# Side chains at the interface of a nanobody and an autotransporter

The starting design is a 116-residue nanobody, modelled against an Escherichia autotransporter outer membrane beta-barrel domain-containing protein, possibly just one domain of it. Every structure and binding outcome here is a computational prediction, not a measurement.

Target: NDSLGTGTVNTAGTLILGNAGAPVMLASSQVNITENGTLSGYGGVAGNVTNSGTLDLRADAPGNVLTVGGNYTGNNGTLLMNTVLGDDSSVTDKLVIKGDASGQTRVAVTNAGGTGAQTLNGIELIHVDGNADSAEFVQAGRIAAGAYDYRLGRGQGSNSGNWYLTSGKNTPDPEPTPTPDPGSKPEPAPGAYDNDLRPQA

Starting nanobody: EVKLVESGGGLVQPGGSLRLSCAASGSISSLLFIGWYRQTPGKQRDLVADISNNGSTLYGDSVKGRFTISRDNTKNTVYLQMNSLKPEDTAVYYCYGRKTSDVEYWGQGTQVTVSS

The predicted pose of the binder on its target:
């Protein structure tokens, strides 16, 4: 189906929606971000999005909210976001999914000049109105500002279908070992962290 | 379980090149992304480069333009080509893979020293 507003759009390059003063809701029922494609800009997609490439929310300034009116499916694509890293009230790019979320998405967050602070409930990056039980939004790289590291994770309780950045004080990673044990993964220092640098919630 | 083993580290003069390899005992196609971090003593590990299973790459700012990450799924191996090396690149380089939000793998590390 290739008709405008009801068809499938496959991005072969960069598709940019609107601009800061004139956001655009693309009327397509399905947008496939292909492996070499990028969807960016302001507004959103009325229908579904399948992300096999790059969904780039970074815009002229942090705080861009991009809306998927239908379902979001991560097909090993990447989500790029800017956040002014601070406490719960930090300005951040945000992905809003009105339907269900599924699949796996690599998420890279760039600090847009934040100085770091302790969060309480976290900075919401991804909001899913529907069911998100089968979705994974997986942090790429270290997210840090000042004395704080941030970890991307699901919320608690009624917010467990949404994703947040939560902060903790920086802790040094374990020192490199002088006698490597081939085939073993490095163990973190006892008590330093469980599987990430974030504090226990 | 995926086990990651690095090789290719060593001593190199400034301006020189090295190629690091990361051989995996499990399929690297099962990982959402795989790549390299580096660490100097007393500091946190910083991202050098990673590559997703669909080929998308991310680089740390200090290495962009000088380092190139690539993968060979038939050899189950990820490579880091490091060109125009500087003394500041001296570190232990770790191969790193992420399967899910809660499952990650680290190699043992390989030392890279850039010194005359």
């Amino acid at each position: 189906n290739d008709s405008l507003g009801t068809g499938t759009v496959n991005t072969a390059g960069t598709l940019i929606l609107g601009n800061a003063g004139a956001p655009v809701m693309l009327a397509s029922s399905q947008v496939n971000i292909t492996e070499n494609g990028t969807l960016s800009g302001y507004g959103g997609v009325a229908g579904n999005v399948t992300n096999s490439g790059t969904l780039d929310l970074r815009a002229d300034a942090p705080g861009n909210v991009l809306t998927v009116g239908g379902n979001y499916t991560g097909n090993n694509g990447t989500l790029l976001m800017n956040t002014v890293l601070g406490d719960d009230s930090s300005v951040t790019d945000k992905l809003v999914i009105k339907g269900d979320a599924s699949g796996q998405t690599r998420v890279a967050v760039t600090n847009a000049g934040g100085t770091g602070a302790q969060t309480l409930n976290g900075i919401e990056l991804i909001h899913v109105d529907g069911n998100a039980d089968s979705a994974e939004f997986v942090q790429a790289g270290r997210i840090a500002a000042g004395a704080y590291d941030y970890r991307l994770g699901r919320g608690q309780g009624s917010n467990s279908g949404n994703w947040y950045l939560t902060s903790g004080k920086n802790t040094p990673d374990p020192e490199p070992t002088p006698t490597p044990d081939p085939g073993s993964k490095p163990e973190p220092a006892p008590g330093a962290y469980d599987n990430d640098l974030r504090p226990q919630a | 379980e995926v086990k990651l083993v690095e090789s290719g580290g060593g001593l190199v003069q400034p301006g020189g090149s090295l190629r690091l390899s990361c051989a995996a005992s499990g399929s690297i196609s099962s990982l959402l992304f795989i790549g390299w971090y580096r660490q100097t003593p007393g500091k946190q590990r910083d991202l050098v480069a990673d590559i997703s299973n669909n080929g998308s790459t991310l680089y740390g700012d200090s290495v962009k333009g000088r380092f190139t990450i690539s993968r060979d799924n038939t050899k189950n191996t990820v490579y880091l080509q490091m060109n125009s090396l500087k003394p500041e690149d001296t570190a232990v380089y770790y191969c790193y893979g992420r399967k899910t939000s809660d499952v990650e793998y680290w190699g043992q590390g390989t030392q890279v020293t850039v010194s005359s």

Numbering runs sequentially along each chain rather than following an antibody scheme. The nanobody's CDR1 lies against the target's strands around V138, CDR2 gathers around target R106, and CDR3 reaches target Q104 and E136. The framework also takes part, meeting the target's loops at G141, R142 and N170 to P176.

Each round makes replacements in the nanobody's parent sequence, meaning the best design so far, and is judged against it.

## Round 1

Problem: Does S56N+L58R+R98Y damage the interface with the target?

Solution: Yes, binding likely suffers badly, and no reliable pose emerges. In the parent sequence, CDR2's S56 hydrogen-bonds to target R106, L58 rests against that same arginine, and CDR3's R98 lies on target V138. A new positive charge beside R106 could be repelled, but the replacements come together, so none can be singled out.

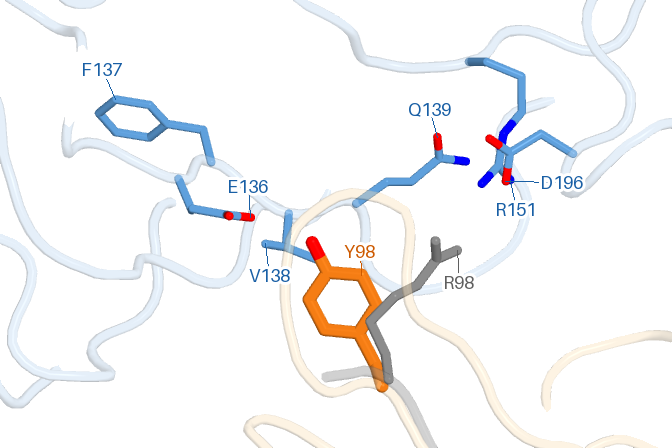
R98Y, overlaid on the parent's pose near target V138, Q139 and R151, with the old side chain gray, the new one orange and target residues blue. Each close-up shows one of several predicted models, with close polar atoms joined by dashes; the text follows the consensus of the predictions, so the two can differ.

## Round 2

Problem: Is D50H, in CDR2, likely to be harmful to binding?

Solution: Yes, likely very harmful. The nanobody's D50 forms a salt bridge with target R106, and the histidine variant cannot be placed with confidence. Histidine is bulkier and normally lacks a negative charge, so it probably makes a poor partner for the arginine.

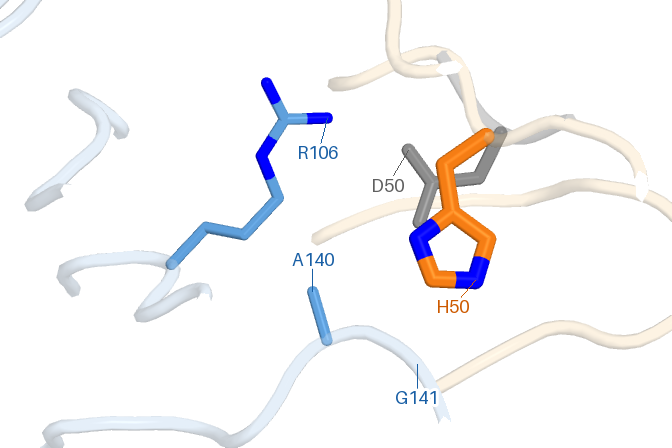
D50H, overlaid on the parent's pose beside target R106, A140 and G141.

## Round 3

Problem: Does R98E, in CDR3, strengthen or weaken the complex?

Solution: It is predicted to weaken it greatly, leaving the binding pose uncertain. The nanobody's R98 sits close to target R151, so reversing its charge looks attractive on paper. But R98 also leans on target V138, and that contact from its long side chain may matter more than any repulsion.

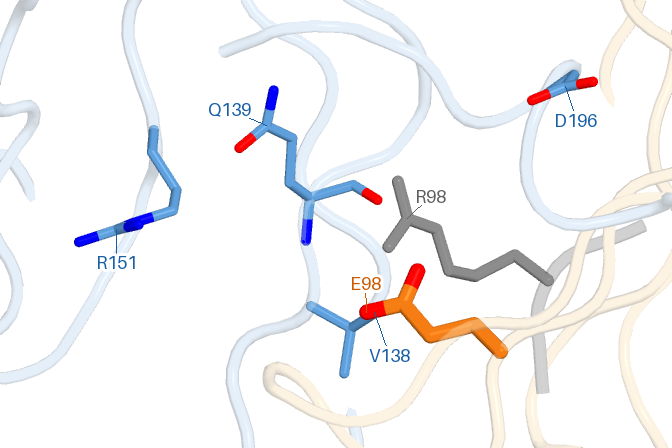
R98E with target V138, Q139, R151 and D196.

## Round 4

Problem: If we introduce Y105N, at the end of CDR3, should we expect the binder to improve?

Solution: Yes, improvement is expected. Neither tyrosine nor the smaller, polar asparagine keeps a steady contact with the target. The pose shifts, but the contacts do not explain the gain. Y105N joins the parent sequence.

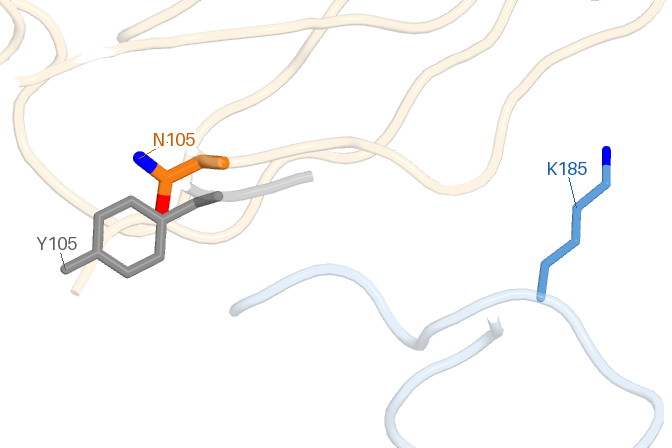
Y105N with target K185.

## Round 5

Problem: Is S56Q, in CDR2, likely to make the binder stickier toward the target?

Solution: Yes, likely much stickier. The serine hydrogen-bonds only to target R106. Glutamine gives up the side-chain bond there but keeps the backbone one. It also hydrogen-bonds to target T78 and the backbone of target E35 and S52, and touches target G53.

The pose shifts, and nanobody N54 gains a hydrogen bond to the backbone of target N75 and contact with target N76. Glutamine's amide, which can both donate and accept hydrogen bonds, seems to reach partners too distant for serine. S56Q is carried forward.

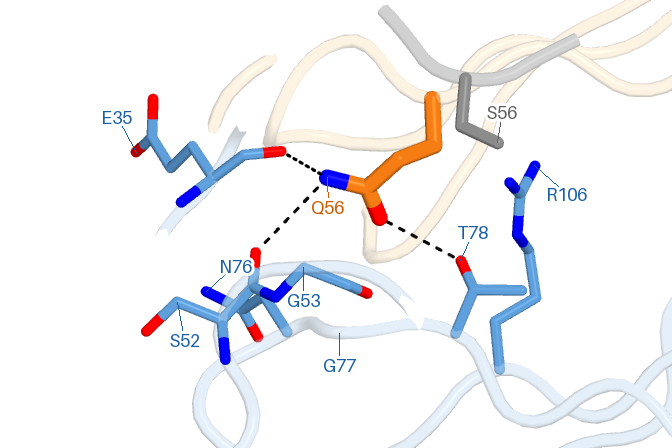
S56Q with target E35, S52, G53, T78 and R106.

## Round 6

Problem: Does I51Y, in CDR2, damage the interface?

Solution: Yes, binding likely suffers severely, with no dependable pose. The nanobody's I51 only grazes target R106, so a lost contact hardly explains this. The position usually faces into a nanobody's own fold, where a large ring might disturb CDR2.

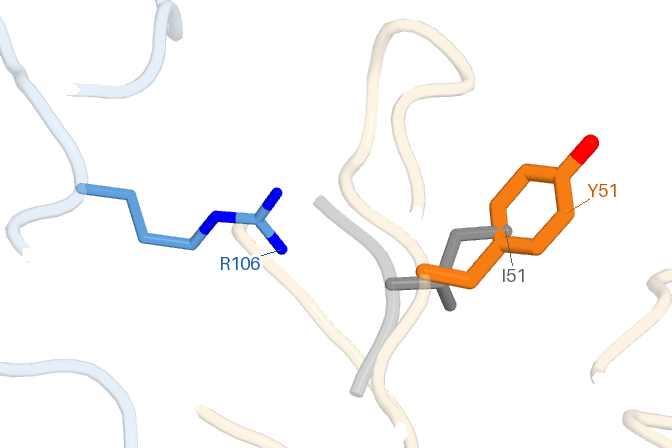
I51Y beside target R106.

## Round 7

Problem: Is E104D, in CDR3, likely to be harmful to binding?

Solution: No, likely neutral. The replacement shortens the side chain and keeps its negative charge, and neither version has a lasting contact with the target. The parent sequence stays as it is.

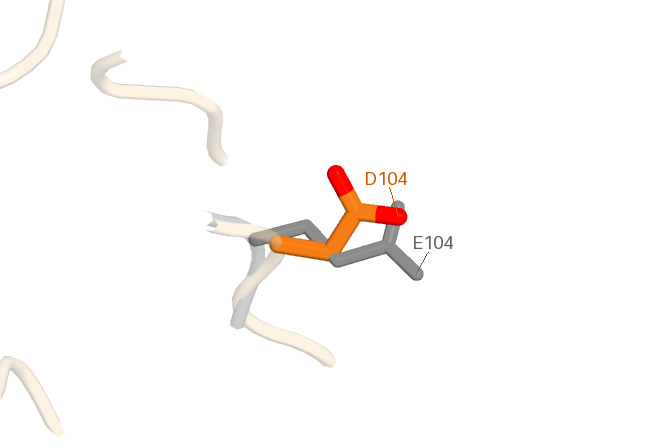
E104D, with no target residue near enough to be drawn.

## Round 8

Problem: Does N54D, in CDR2, strengthen or weaken the complex?

Solution: The prediction is a far weaker complex, without a trustworthy pose. The nanobody's N54 touches target E35 and N76 and hydrogen-bonds to the backbone of target S52, N75 and N76. Aspartate has nearly the same shape, but its side chain cannot donate hydrogen bonds and brings a negative charge close to E35. Either difference could be responsible.

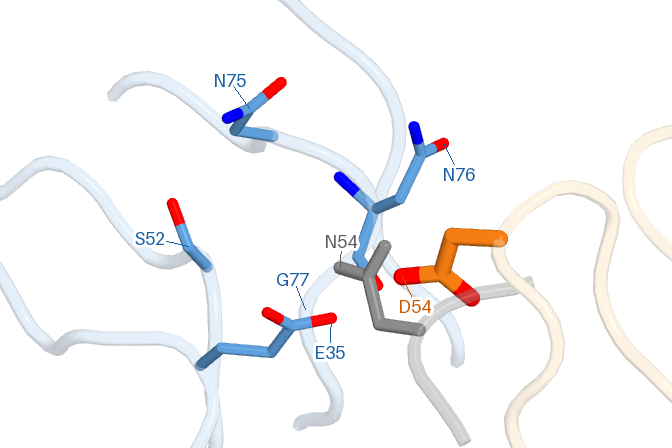
N54D with target E35, S52, N75 and N76.

## Round 9

Problem: If we introduce I51V, in CDR2, should we expect the binder to improve?

Solution: No, expect no meaningful change. Valine skims target R106 just as isoleucine does, and framework Y37 gains contact with target G141 without evident benefit. Together with round 6, this suggests that the position accepts a compact, branched hydrophobic residue but has little room for more. I51 stays.

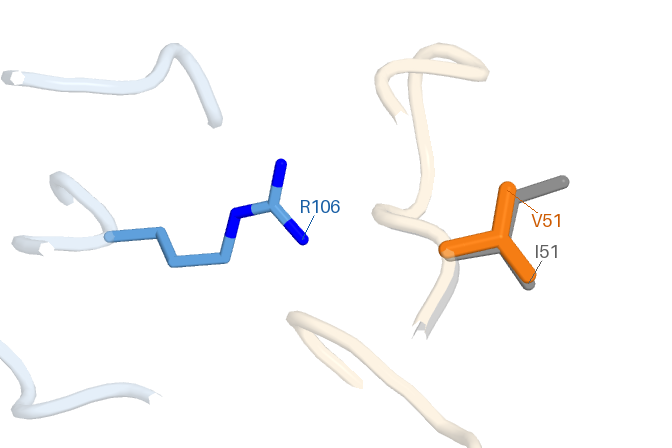
I51V beside target R106.

## Round 10

Problem: Is L32S, in CDR1, likely to make the binder stickier?

Solution: No, likely less sticky. Leucine nestles against target N76, Q104, R106 and V138, whereas serine hydrogen-bonds to N76 and Q104 and no longer touches the others. The pose shifts, and nanobody F33 trades target V138 and A140 for N76 and Q104. In the framework, L47 loses contact with target G141 while Y37 gains it. The new hydrogen bonds apparently do not make up for leucine's nonpolar bulk, and L32 stays.

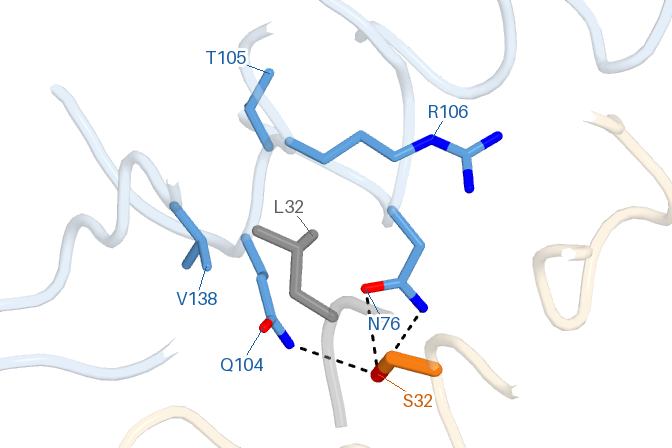
L32S with target N76, Q104, R106 and V138.

## Round 11

Problem: Does D50E+S52T+T100M damage the interface?

Solution: Yes, binding likely suffers heavily, and the model finds no convincing pose. In the parent's CDR2, D50 pairs with target R106 and S52 sits against it, while CDR3's T100 touches target E136. Every replacement enlarges a side chain, so crowding is plausible. Glutamate keeps the charge at position 50, but this round cannot show whether it would be tolerated alone.

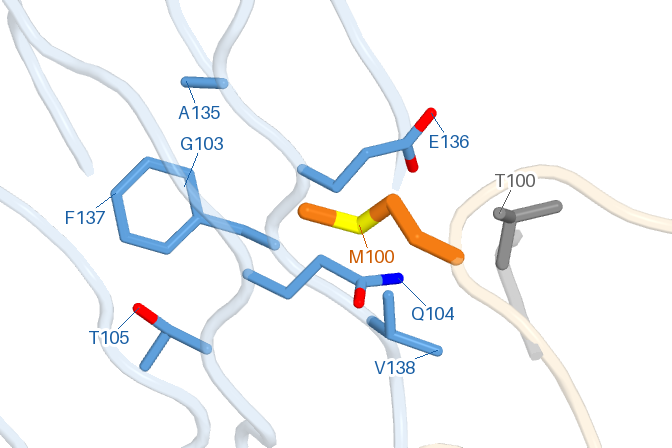
T100M, overlaid on the parent's pose near target Q104, E136 and V138.

## Round 12

Problem: Is S101A, in CDR3, likely to be harmful to binding?

Solution: No, likely neutral. The serine's backbone hydrogen-bonds to target E136. With alanine the pose shifts, leaving only faint contact with target E136 and V138. Neither that bond nor the hydroxyl appears essential, but with nothing gained, S101 stays.

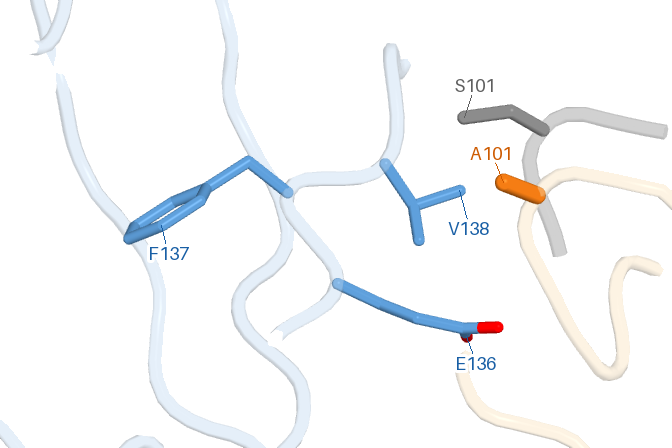
S101A with target E136, F137 and V138.

## Round 13

Problem: Does Q56Y, in CDR2, strengthen or weaken the complex?

Solution: It is predicted to weaken it sharply. Tyrosine keeps the backbone hydrogen bond to target R106 and lies against target T54 and T78. However, glutamine's hydrogen bonds to target E35, S52 and T78 disappear, as does its contact with target G53. Framework R45 also stops resting against target D173. This site seems to reward a well-placed amide more than sheer size, and Q56 stays.

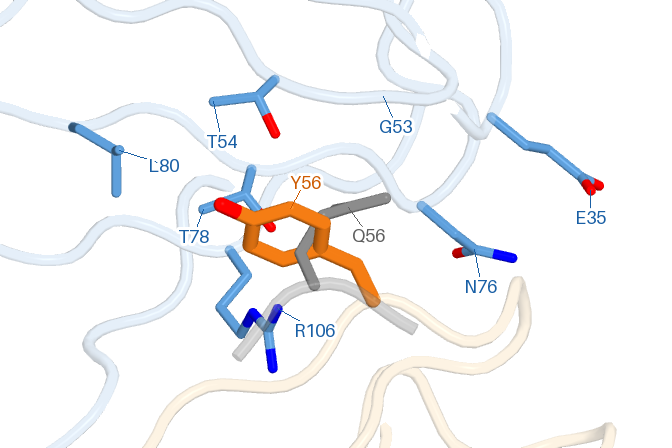
Q56Y with target E35, G53, T54, T78 and R106.

## Round 14

Problem: If we introduce L32I+R98N+K99E, should we expect the binder to improve?

Solution: No, expect a steep decline, with no clear pose. In the parent sequence, CDR1's L32 lies among target N76, Q104, R106 and V138. In CDR3, R98 touches target V138, and the backbone of K99 hydrogen-bonds to target Q104. The replacements reshape the leucine and turn a positive CDR3 pair net negative. Losing R98 may contribute, as round 3 suggests, but the effects cannot be separated.

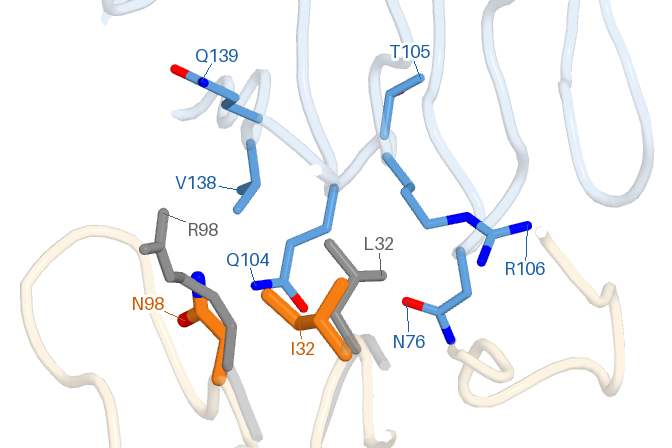
L32I+R98N, overlaid on the parent's pose near target N76, Q104, R106 and V138.

## Round 15

Problem: Is N53T+T100S+E104D likely to make the binder stickier?

Solution: Yes, likely stickier. In CDR2, threonine at position 53 settles against target N76, which asparagine only brushes. In CDR3, serine at position 100 swaps threonine's contact with target E136 for light touches on target Q104, E136 and V138, while position 104 still has no steady partner. Framework V92 gains contact with target P178, and CDR1's F33 loses target V138.

E104D alone is neutral in round 7, which points toward the other replacements or the combination, without crediting any one. All three are carried forward.

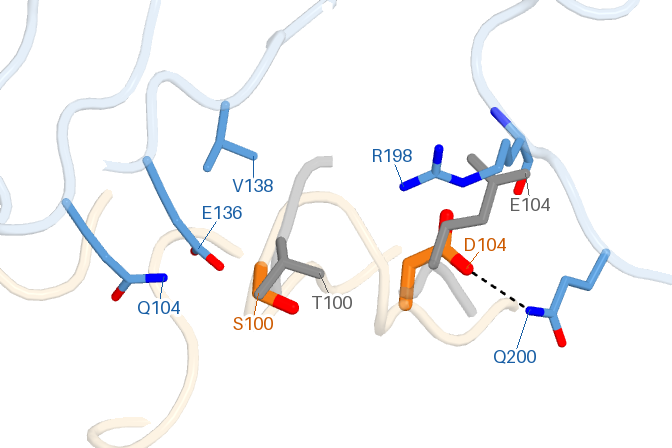
T100S+E104D with target Q104, E136, V138, R198 and Q200.

## Round 16

Problem: Does N54Y, in CDR2, damage the interface?

Solution: Yes, binding likely suffers greatly. Tyrosine touches target E35, S52 and N76, but asparagine's hydrogen bonds to the backbone of target S52, N75 and N76 are gone. The pose shifts, parting nanobody T53 from target N76 and nanobody V92 from target P178. As in round 8, the small neutral amide seems hard to replace, and N54 stays.

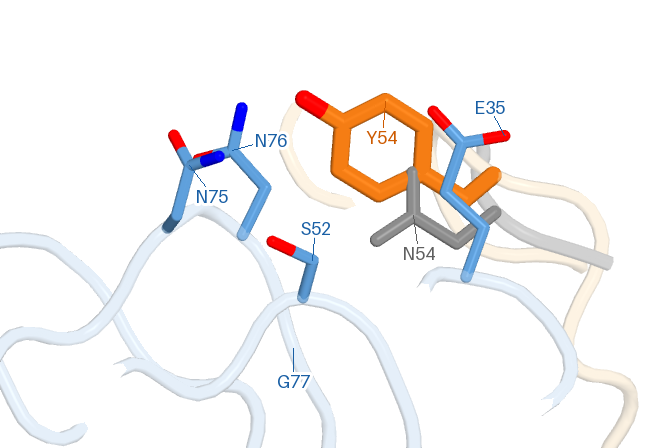
N54Y with target E35, S52, N75 and N76.

## The best design

The best design comes from round 15 and carries N53T+S56Q+T100S+E104D+Y105N. It is predicted to bind far better than the start, with a confidently modelled interface.

Final nanobody: EVKLVESGGGLVQPGGSLRLSCAASGSISSLLFIGWYRQTPGKQRDLVADISTNGQTLYGDSVKGRFTISRDNTKNTVYLQMNSLKPEDTAVYYCYGRKSSDVDNWGQGTQVTVSS

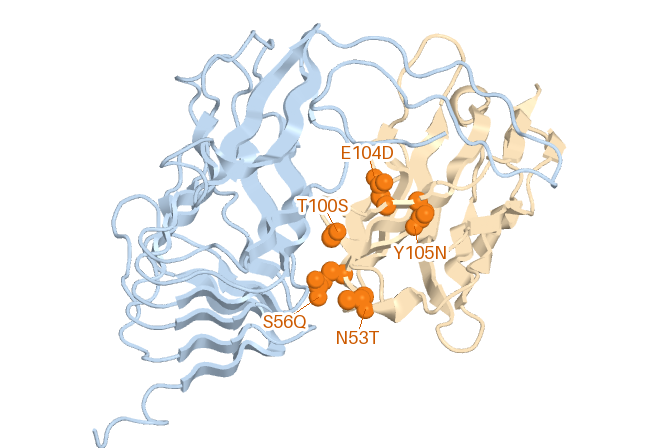
The whole final complex, with the target pale blue, the nanobody pale orange and the side chains that differ from the start as orange spheres.

## What this target wants

The predictions favor a CDR2 that offers charge and hydrogen bonds at the right reach. Nanobody D50 supplies a negative partner for target R106, N54 a short neutral amide for the backbone of target S52, N75 and N76, and Q56 a longer amide for target E35, S52 and T78. Beside target V138, they favor the nanobody's nonpolar L32 and long R98.

The framework contributes too, with D46 paired to target R142 and with Q39, G42, Q44, R45 and V92 along the target's proline-rich loop, although no round tests these positions. Nanobody positions 51, 101 and 104 appear to tolerate conservative replacements, and asparagine is preferred to tyrosine at 105 for reasons the contacts leave open.

The predictions argue against tyrosine at nanobody positions 51, 54 and 56, negative charge at 54 or 98, histidine at 50, and serine in place of L32.